# Side-chain replacements in a minibinder against a DUF3343 protein

The target was a DUF3343 domain-containing protein from Lachnospiraceae.

Target sequence: MHQMDYYYILAFENTRDAMTALSLSREQIRALIMPIPSDISSGCGLALRFPDSTEEQILSFCQKLDFPCTLYKMVTAKVNGRRAVTKLFQQQHS

Starting binder sequence: MSKKKKKEIREKQRELLREIAKAVLEQAGYEDPDEIVEEVFEDVEDFSPKDVFKRLAPIVGPNEDAKEYLEKFMKAFQEFVKEIEKEANQ

All structures and outcomes described here were computed predictions, and none was tested by experiment.

## Helix 4 and the target surface around M19 and P35

Trial 1 made the replacement F80Y in binder helix 4, where F80 lay against target T15 and M19. The variant ranked higher than the start and became the parent sequence, the design on which further replacements were made. Y80 touched the same residues, so the contacts did not explain the gain. Tyrosine may have suited this partly polar patch by keeping the ring while adding a hydroxyl.

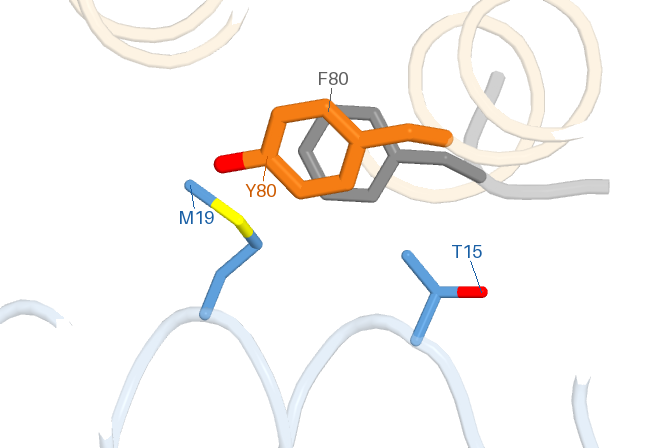
F80Y beside target T15 and M19, with the old side chain in gray, the new one in orange and target residues in blue. Only one of the repeated predictions is pictured each time, with dashes for its possible hydrogen bonds; a bond that most other predictions lack is treated as absent in the text.

Trial 2 introduced K72R at a lysine that rested on target P35. It ranked lower than the parent sequence, and K72 stayed. R72 kept the P35 contact and added a hydrogen bond to the backbone of target I36. That bond may not have repaid the cost of confining a larger charged group.

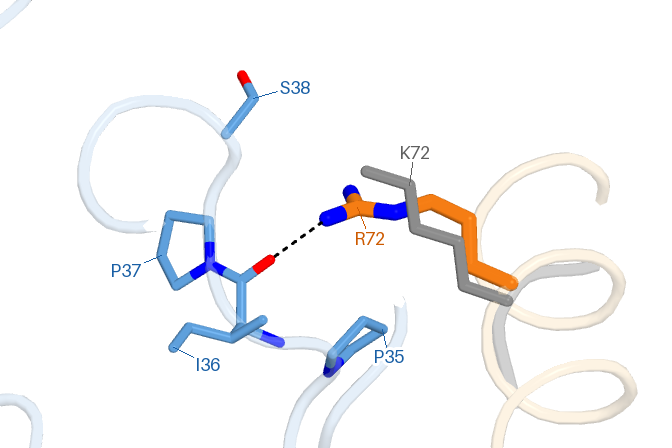
K72R with target P35, I36, P37 and S38.

Trial 3 combined F73S + A76N. Binder F73 covered target I33, M34, P35 and L46, and binder A76 also met L46. The pair ranked far lower and was discarded. Neither new side chain could be placed reliably against the target. Putting polar groups on a hydrophobic patch was a likely cause, though the effects of the two replacements could not be separated.

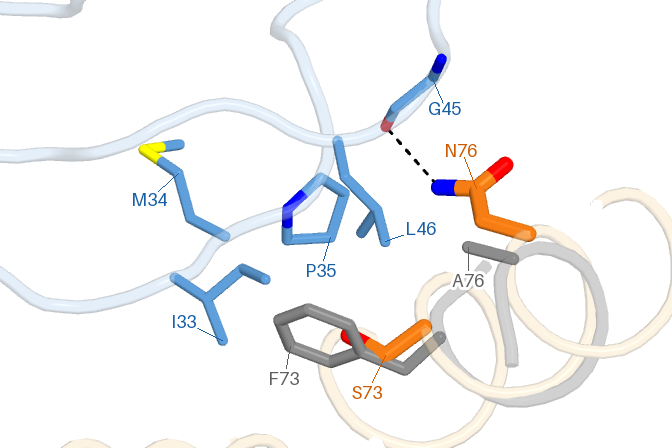
F73S + A76N with target I33, M34, P35, G45 and L46.

## Helix 1 near target M19, and the binder's N terminus

Trial 4 tested L16I in binder helix 1, where leucine touched target M19. The design ranked lower and was set aside. Its position on the target was uncertain, leaving no contacts to interpret. Isoleucine matches leucine in size but branches at the beta carbon, which may have put bulk too near the helix backbone.

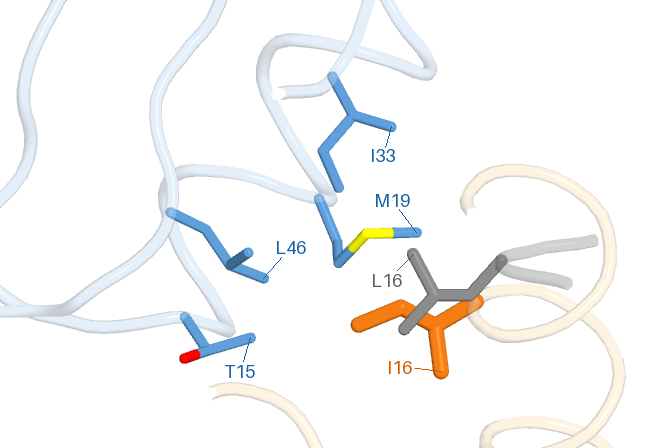
L16I with target T15, M19, I33 and L46.

Trial 5, L16V, replaced the same leucine next to target M19. This variant ranked far lower, so L16 remained. Again no dependable binding arrangement emerged. Valine is both beta-branched and shorter, so it probably combined a weaker preference for helices with too little reach.

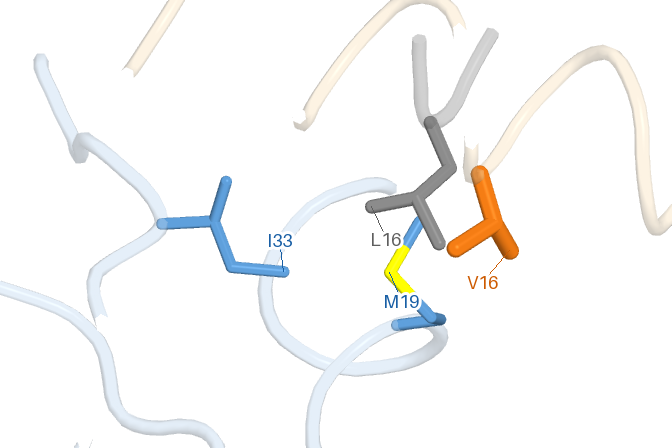
L16V with target M19 and I33.

Trial 6 made S2T in the binder's N-terminal loop, where serine had no lasting contact with the target. The ranking was essentially unchanged, and the replacement was not kept. T2 did not engage the target either, as might be expected of a conservative change outside the interface.

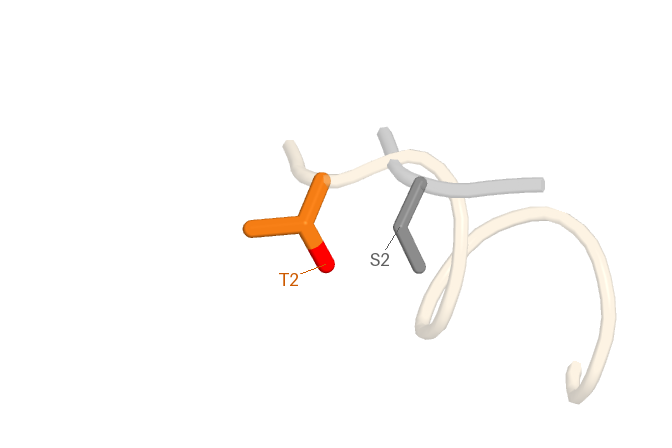
S2T, with no target residue near enough to be drawn.

Trial 7 applied L16M to the leucine resting on target M19. It ranked higher, and M16 entered the parent sequence. Methionine held the M19 contact and also reached target L46, while binder E26 gained a contact with target L32. A long, unbranched side chain could plausibly bend to fit between M19 and L46.

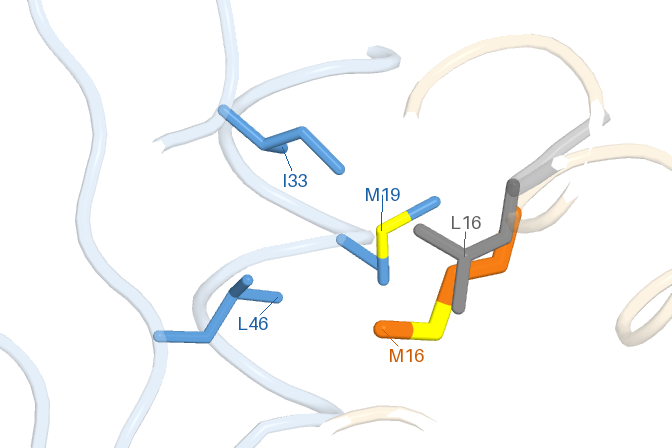
L16M with target M19, I33 and L46.

## The hydrophobic face of helix 4

Trial 8 put F73W at the ring that lay across target I33, M34, P35 and L46. The result ranked far lower and was dropped. W73 had no trustworthy placement at the interface. Tryptophan is also aromatic and hydrophobic, so its greater size or different shape was the likely difficulty.

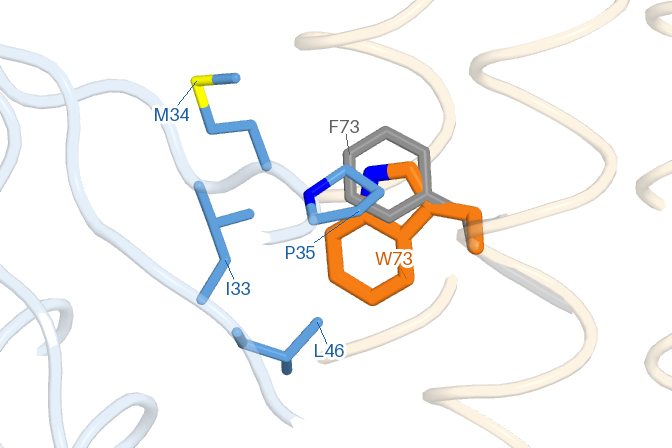
F73W with target I33, M34, P35 and L46.

Trial 9 paired E15Q + F73M. Binder E15 only grazed target M19 and S23, whereas F73 sat on target I33, M34, P35 and L46. This design ranked lower, leaving the parent sequence as it was. Q15 made no persistent contact, M73 met the same residues as the phenylalanine, and binder I20 lost its contact with target I33. A flexible chain may have filled the site less well than a flat ring, but E15Q could also have contributed.

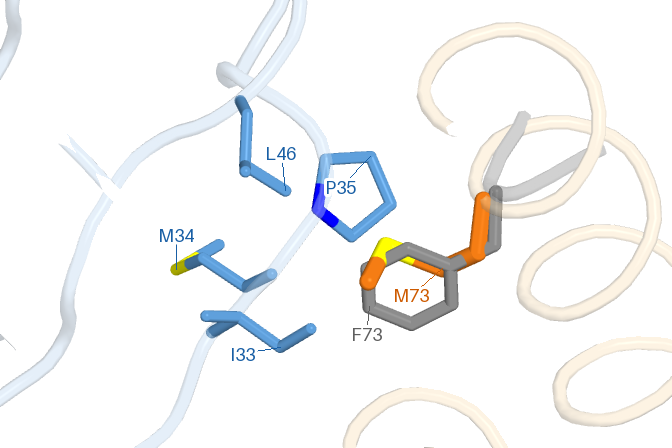
F73M with target I33, M34, P35 and L46.

Trial 10 tested Y80M at the tyrosine that now touched target T15, R16 and M19. The variant ranked far lower, and Y80 was retained. The prediction did not settle on a clear position for M80. Since phenylalanine and tyrosine had both supported a defined interface, this site seemed to need the broad face of an aromatic ring.

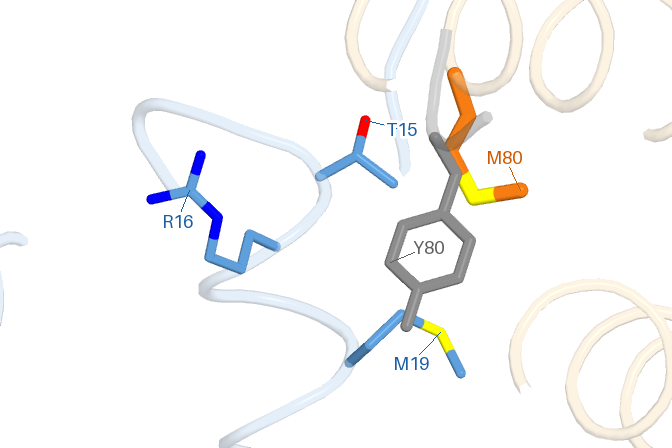
Y80M with target T15, R16 and M19.

Trial 11 made A76L, where alanine just brushed target T15 and L46. It ranked about level with the parent sequence and was not adopted. L76 reached target P35, G45 and L46, and binder E15 gained a contact with target R26, but binder I20 came away from target I33. The added packing may have been offset by that loss on helix 1.

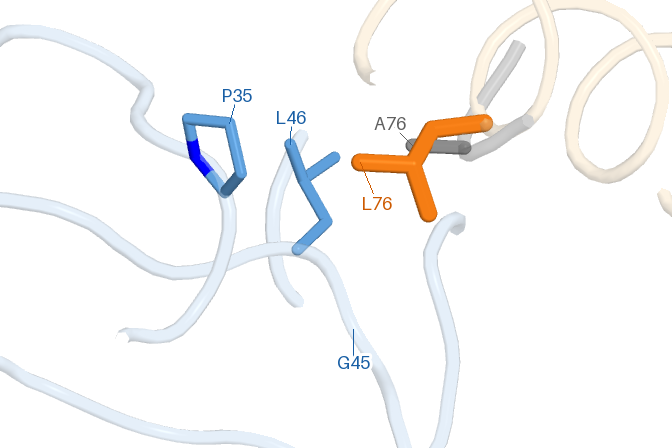
A76L with target P35, G45 and L46.

## Acidic residues along helix 1

Trial 12 combined E15D + N63S. Binder E15 made glancing contact with target M19 and S23, and N63, in a binder loop, had no regular partner on the target. The pair ranked higher, and both were carried forward. Neither D15 nor S63 touched the target consistently. Elsewhere, binder E79 came to rest on target T15, and binder Y69 left target M34. These contacts gave no clear explanation, and neither replacement could be credited alone.

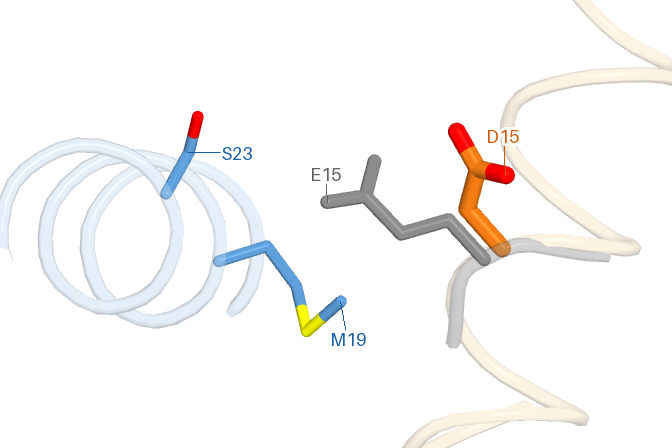
E15D with target M19 and S23.

Trial 13 introduced E26I + E35K. Binder E26 formed a salt bridge with target R30 and leaned on target L32, while E35 in binder helix 2 had no sustained target contact. The combination ranked lower and was not kept. I26 still met L32 but could not form the salt bridge, K35 stayed unengaged, and binder I20 lost target I33. The missing charge pair was a plausible cause, although the charge reversal at position 35 may also have mattered.

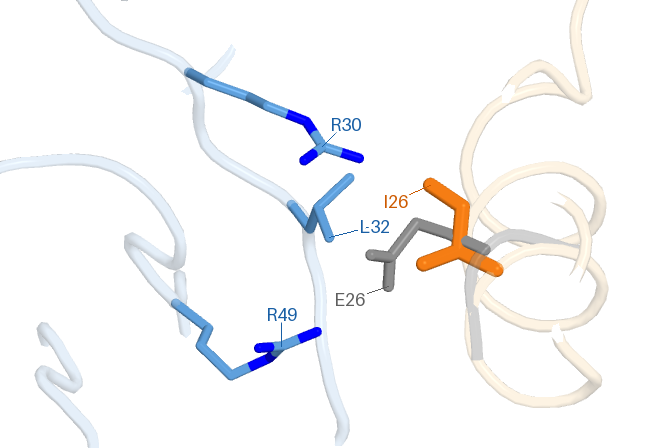
E26I with target R30, L32 and R49.

## Helices 1 and 4 around target I33 and L46

Trial 14 made A23S + A76L, replacing alanines that touched target I33 and L46, respectively. The design ranked lower, so both alanines stayed. S23 kept the I33 contact and hydrogen-bonded to its backbone, and L76 met target P35, G45 and L46. However, binder I20 lost target I33, binder E26 lost its salt bridge to target R30, and binder E79 lost target T15. The larger side chains may have shifted the helices enough to disturb those interactions.

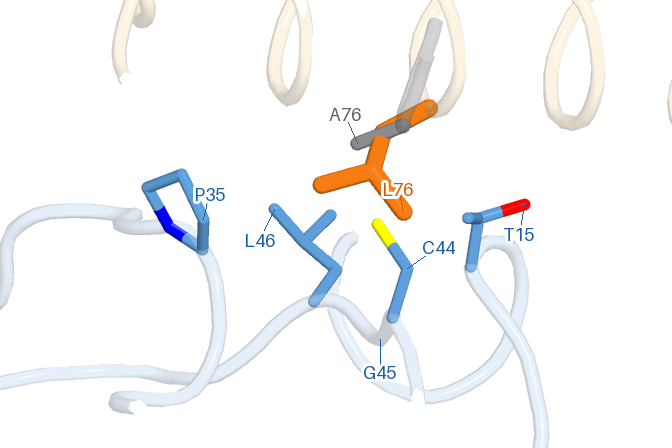
A76L with target T15, P35, C44, G45 and L46.

Trial 15 tested M16Y at the methionine spanning target M19 and L46. It ranked far lower and was discarded. Y16 kept those contacts and added target T15, and binder Y69 regained target M34. At the same time, binder E19 and I20 both lost target I33, and binder E79 lost T15. The rigid ring probably fitted only by displacing neighboring parts of the interface.

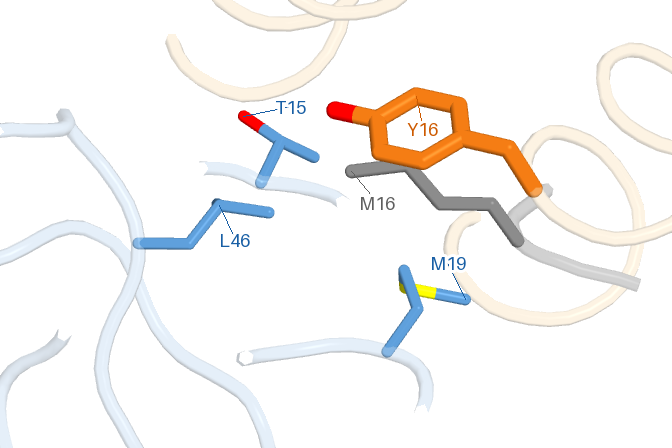
M16Y with target T15, M19 and L46.

Trial 16 placed A23L where alanine lay against target I33. This design ranked far lower, and the parent sequence stood. The binder could not be positioned with confidence. Helix 1 probably passed too close to the target strand here to leave room for leucine.

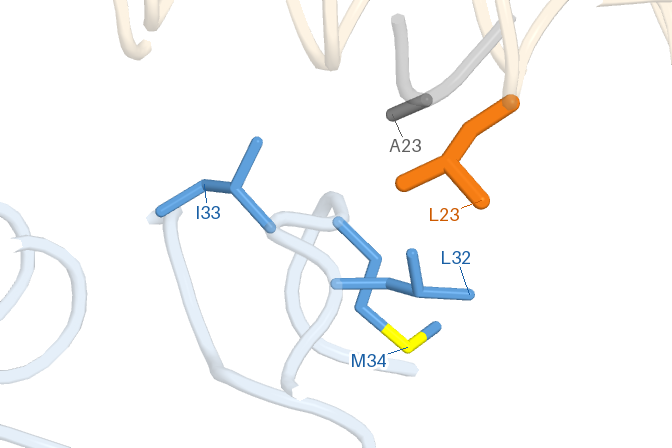
A23L with target L32, I33 and M34.

Trial 17 made A23S alone, at the same alanine beside target I33. The variant ranked about the same, and A23 was kept. S23 formed a hydrogen bond to the I33 backbone in place of the packing contact, and binder F73 lost target L46. Serine appeared small enough to be tolerated. A76L had also been neutral alone, though on an earlier parent sequence, which suggested that the decline in trial 14 arose from combining them.

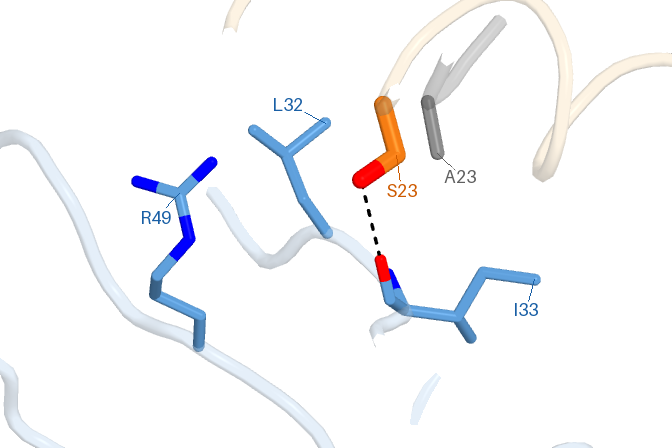
A23S with target L32, I33 and R49.

Trial 18 joined E26I + A76L. Binder E26 had its salt bridge to target R30 and its contact with target L32, and binder A76 touched target L46. The pair ranked far lower and was dropped. I26 retained only L32, while L76 spread over target T15, P35, C44, G45 and L46. Binder I20 and A23 both separated from target I33. Extra bulk on helix 4 may have lifted helix 1 more readily once the salt bridge was gone.

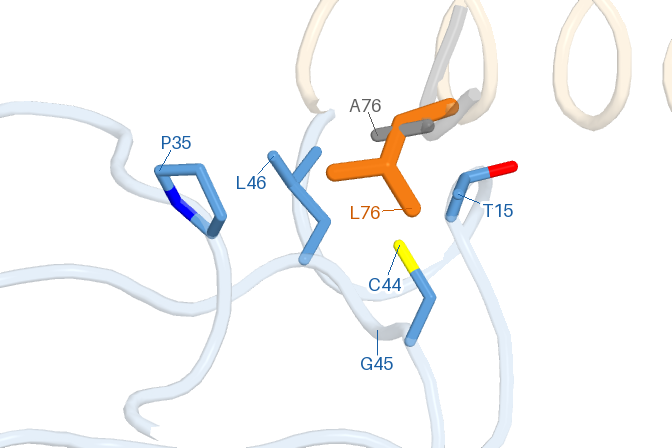
A76L with target T15, P35, C44, G45 and L46.

Trial 19 combined E26I + F53L. Binder E26 again began paired with target R30 and against target L32, while F53 in binder helix 3 had no stable target contact. The design ranked lower, and neither replacement was taken up. I26 touched L32 without the salt bridge, L53 remained outside the interface, and binder I20 lost target I33. Every design containing E26I had ranked lower, which pointed to a role for the glutamate, but that replacement was never tested alone.

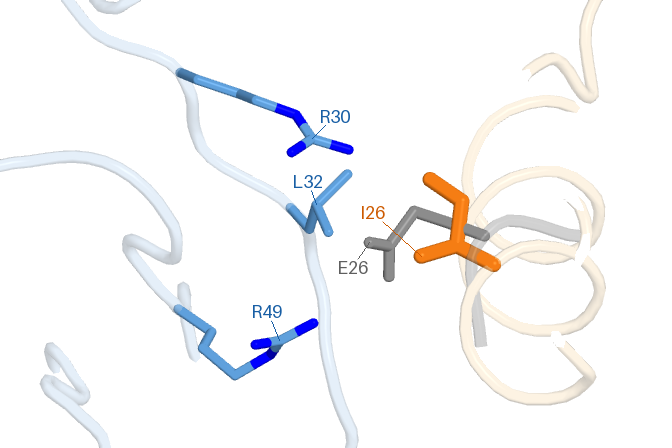
E26I with target R30, L32 and R49.

## The whole interface

The best design was the parent sequence established in trial 12, carrying E15D + L16M + N63S + F80Y. It ranked far higher than the starting design, and its interface was predicted with confidence.

Final binder sequence: MSKKKKKEIREKQRDMLREIAKAVLEQAGYEDPDEIVEEVFEDVEDFSPKDVFKRLAPIVGPSEDAKEYLEKFMKAFQEYVKEIEKEANQ

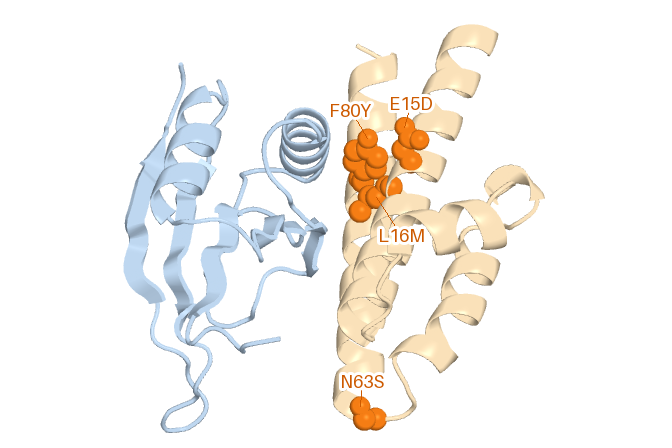
The whole final complex, with the target in pale blue, the binder in pale orange and the side chains that differ from the start as orange spheres.

The predictions favored a binder that laid helices 1 and 4 closely over the hydrophobic surface formed by target M19, I33, M34, P35 and L46. Binder position 16 did best with flexible, unbranched methionine reaching target M19 and L46. Position 73 favored phenylalanine across target I33, M34, P35 and L46. Position 80 favored an aromatic ring, preferably tyrosine, against target T15, R16 and M19. Position 23 called for a small side chain beside target I33, and alanine was sufficient at position 76.

Around that center, the favored design matched acidic binder residues to target arginines, with E19 paired to R26, E26 to R30 and E87 to R16. Binder E83 hydrogen-bonded to the backbone of target T15 and R16, and binder E79 to that of target G45. Of these glutamates only E26 was varied, so the case for the others rested on the modelled structure. Binder Y69 and K72 lay against target P35, with lysine preferred over arginine at position 72.

The predictions argued against beta-branched residues or tyrosine at binder position 16, leucine at 23, tryptophan at 73 and methionine at 80. They also disfavored combinations that put polar residues at both 73 and 76 or removed the charge at 26. New contacts brought no gain in the designs where binder I20 drew away from target I33. Overall, the predictions favored side chains that filled their own sites while leaving both helices seated on the target.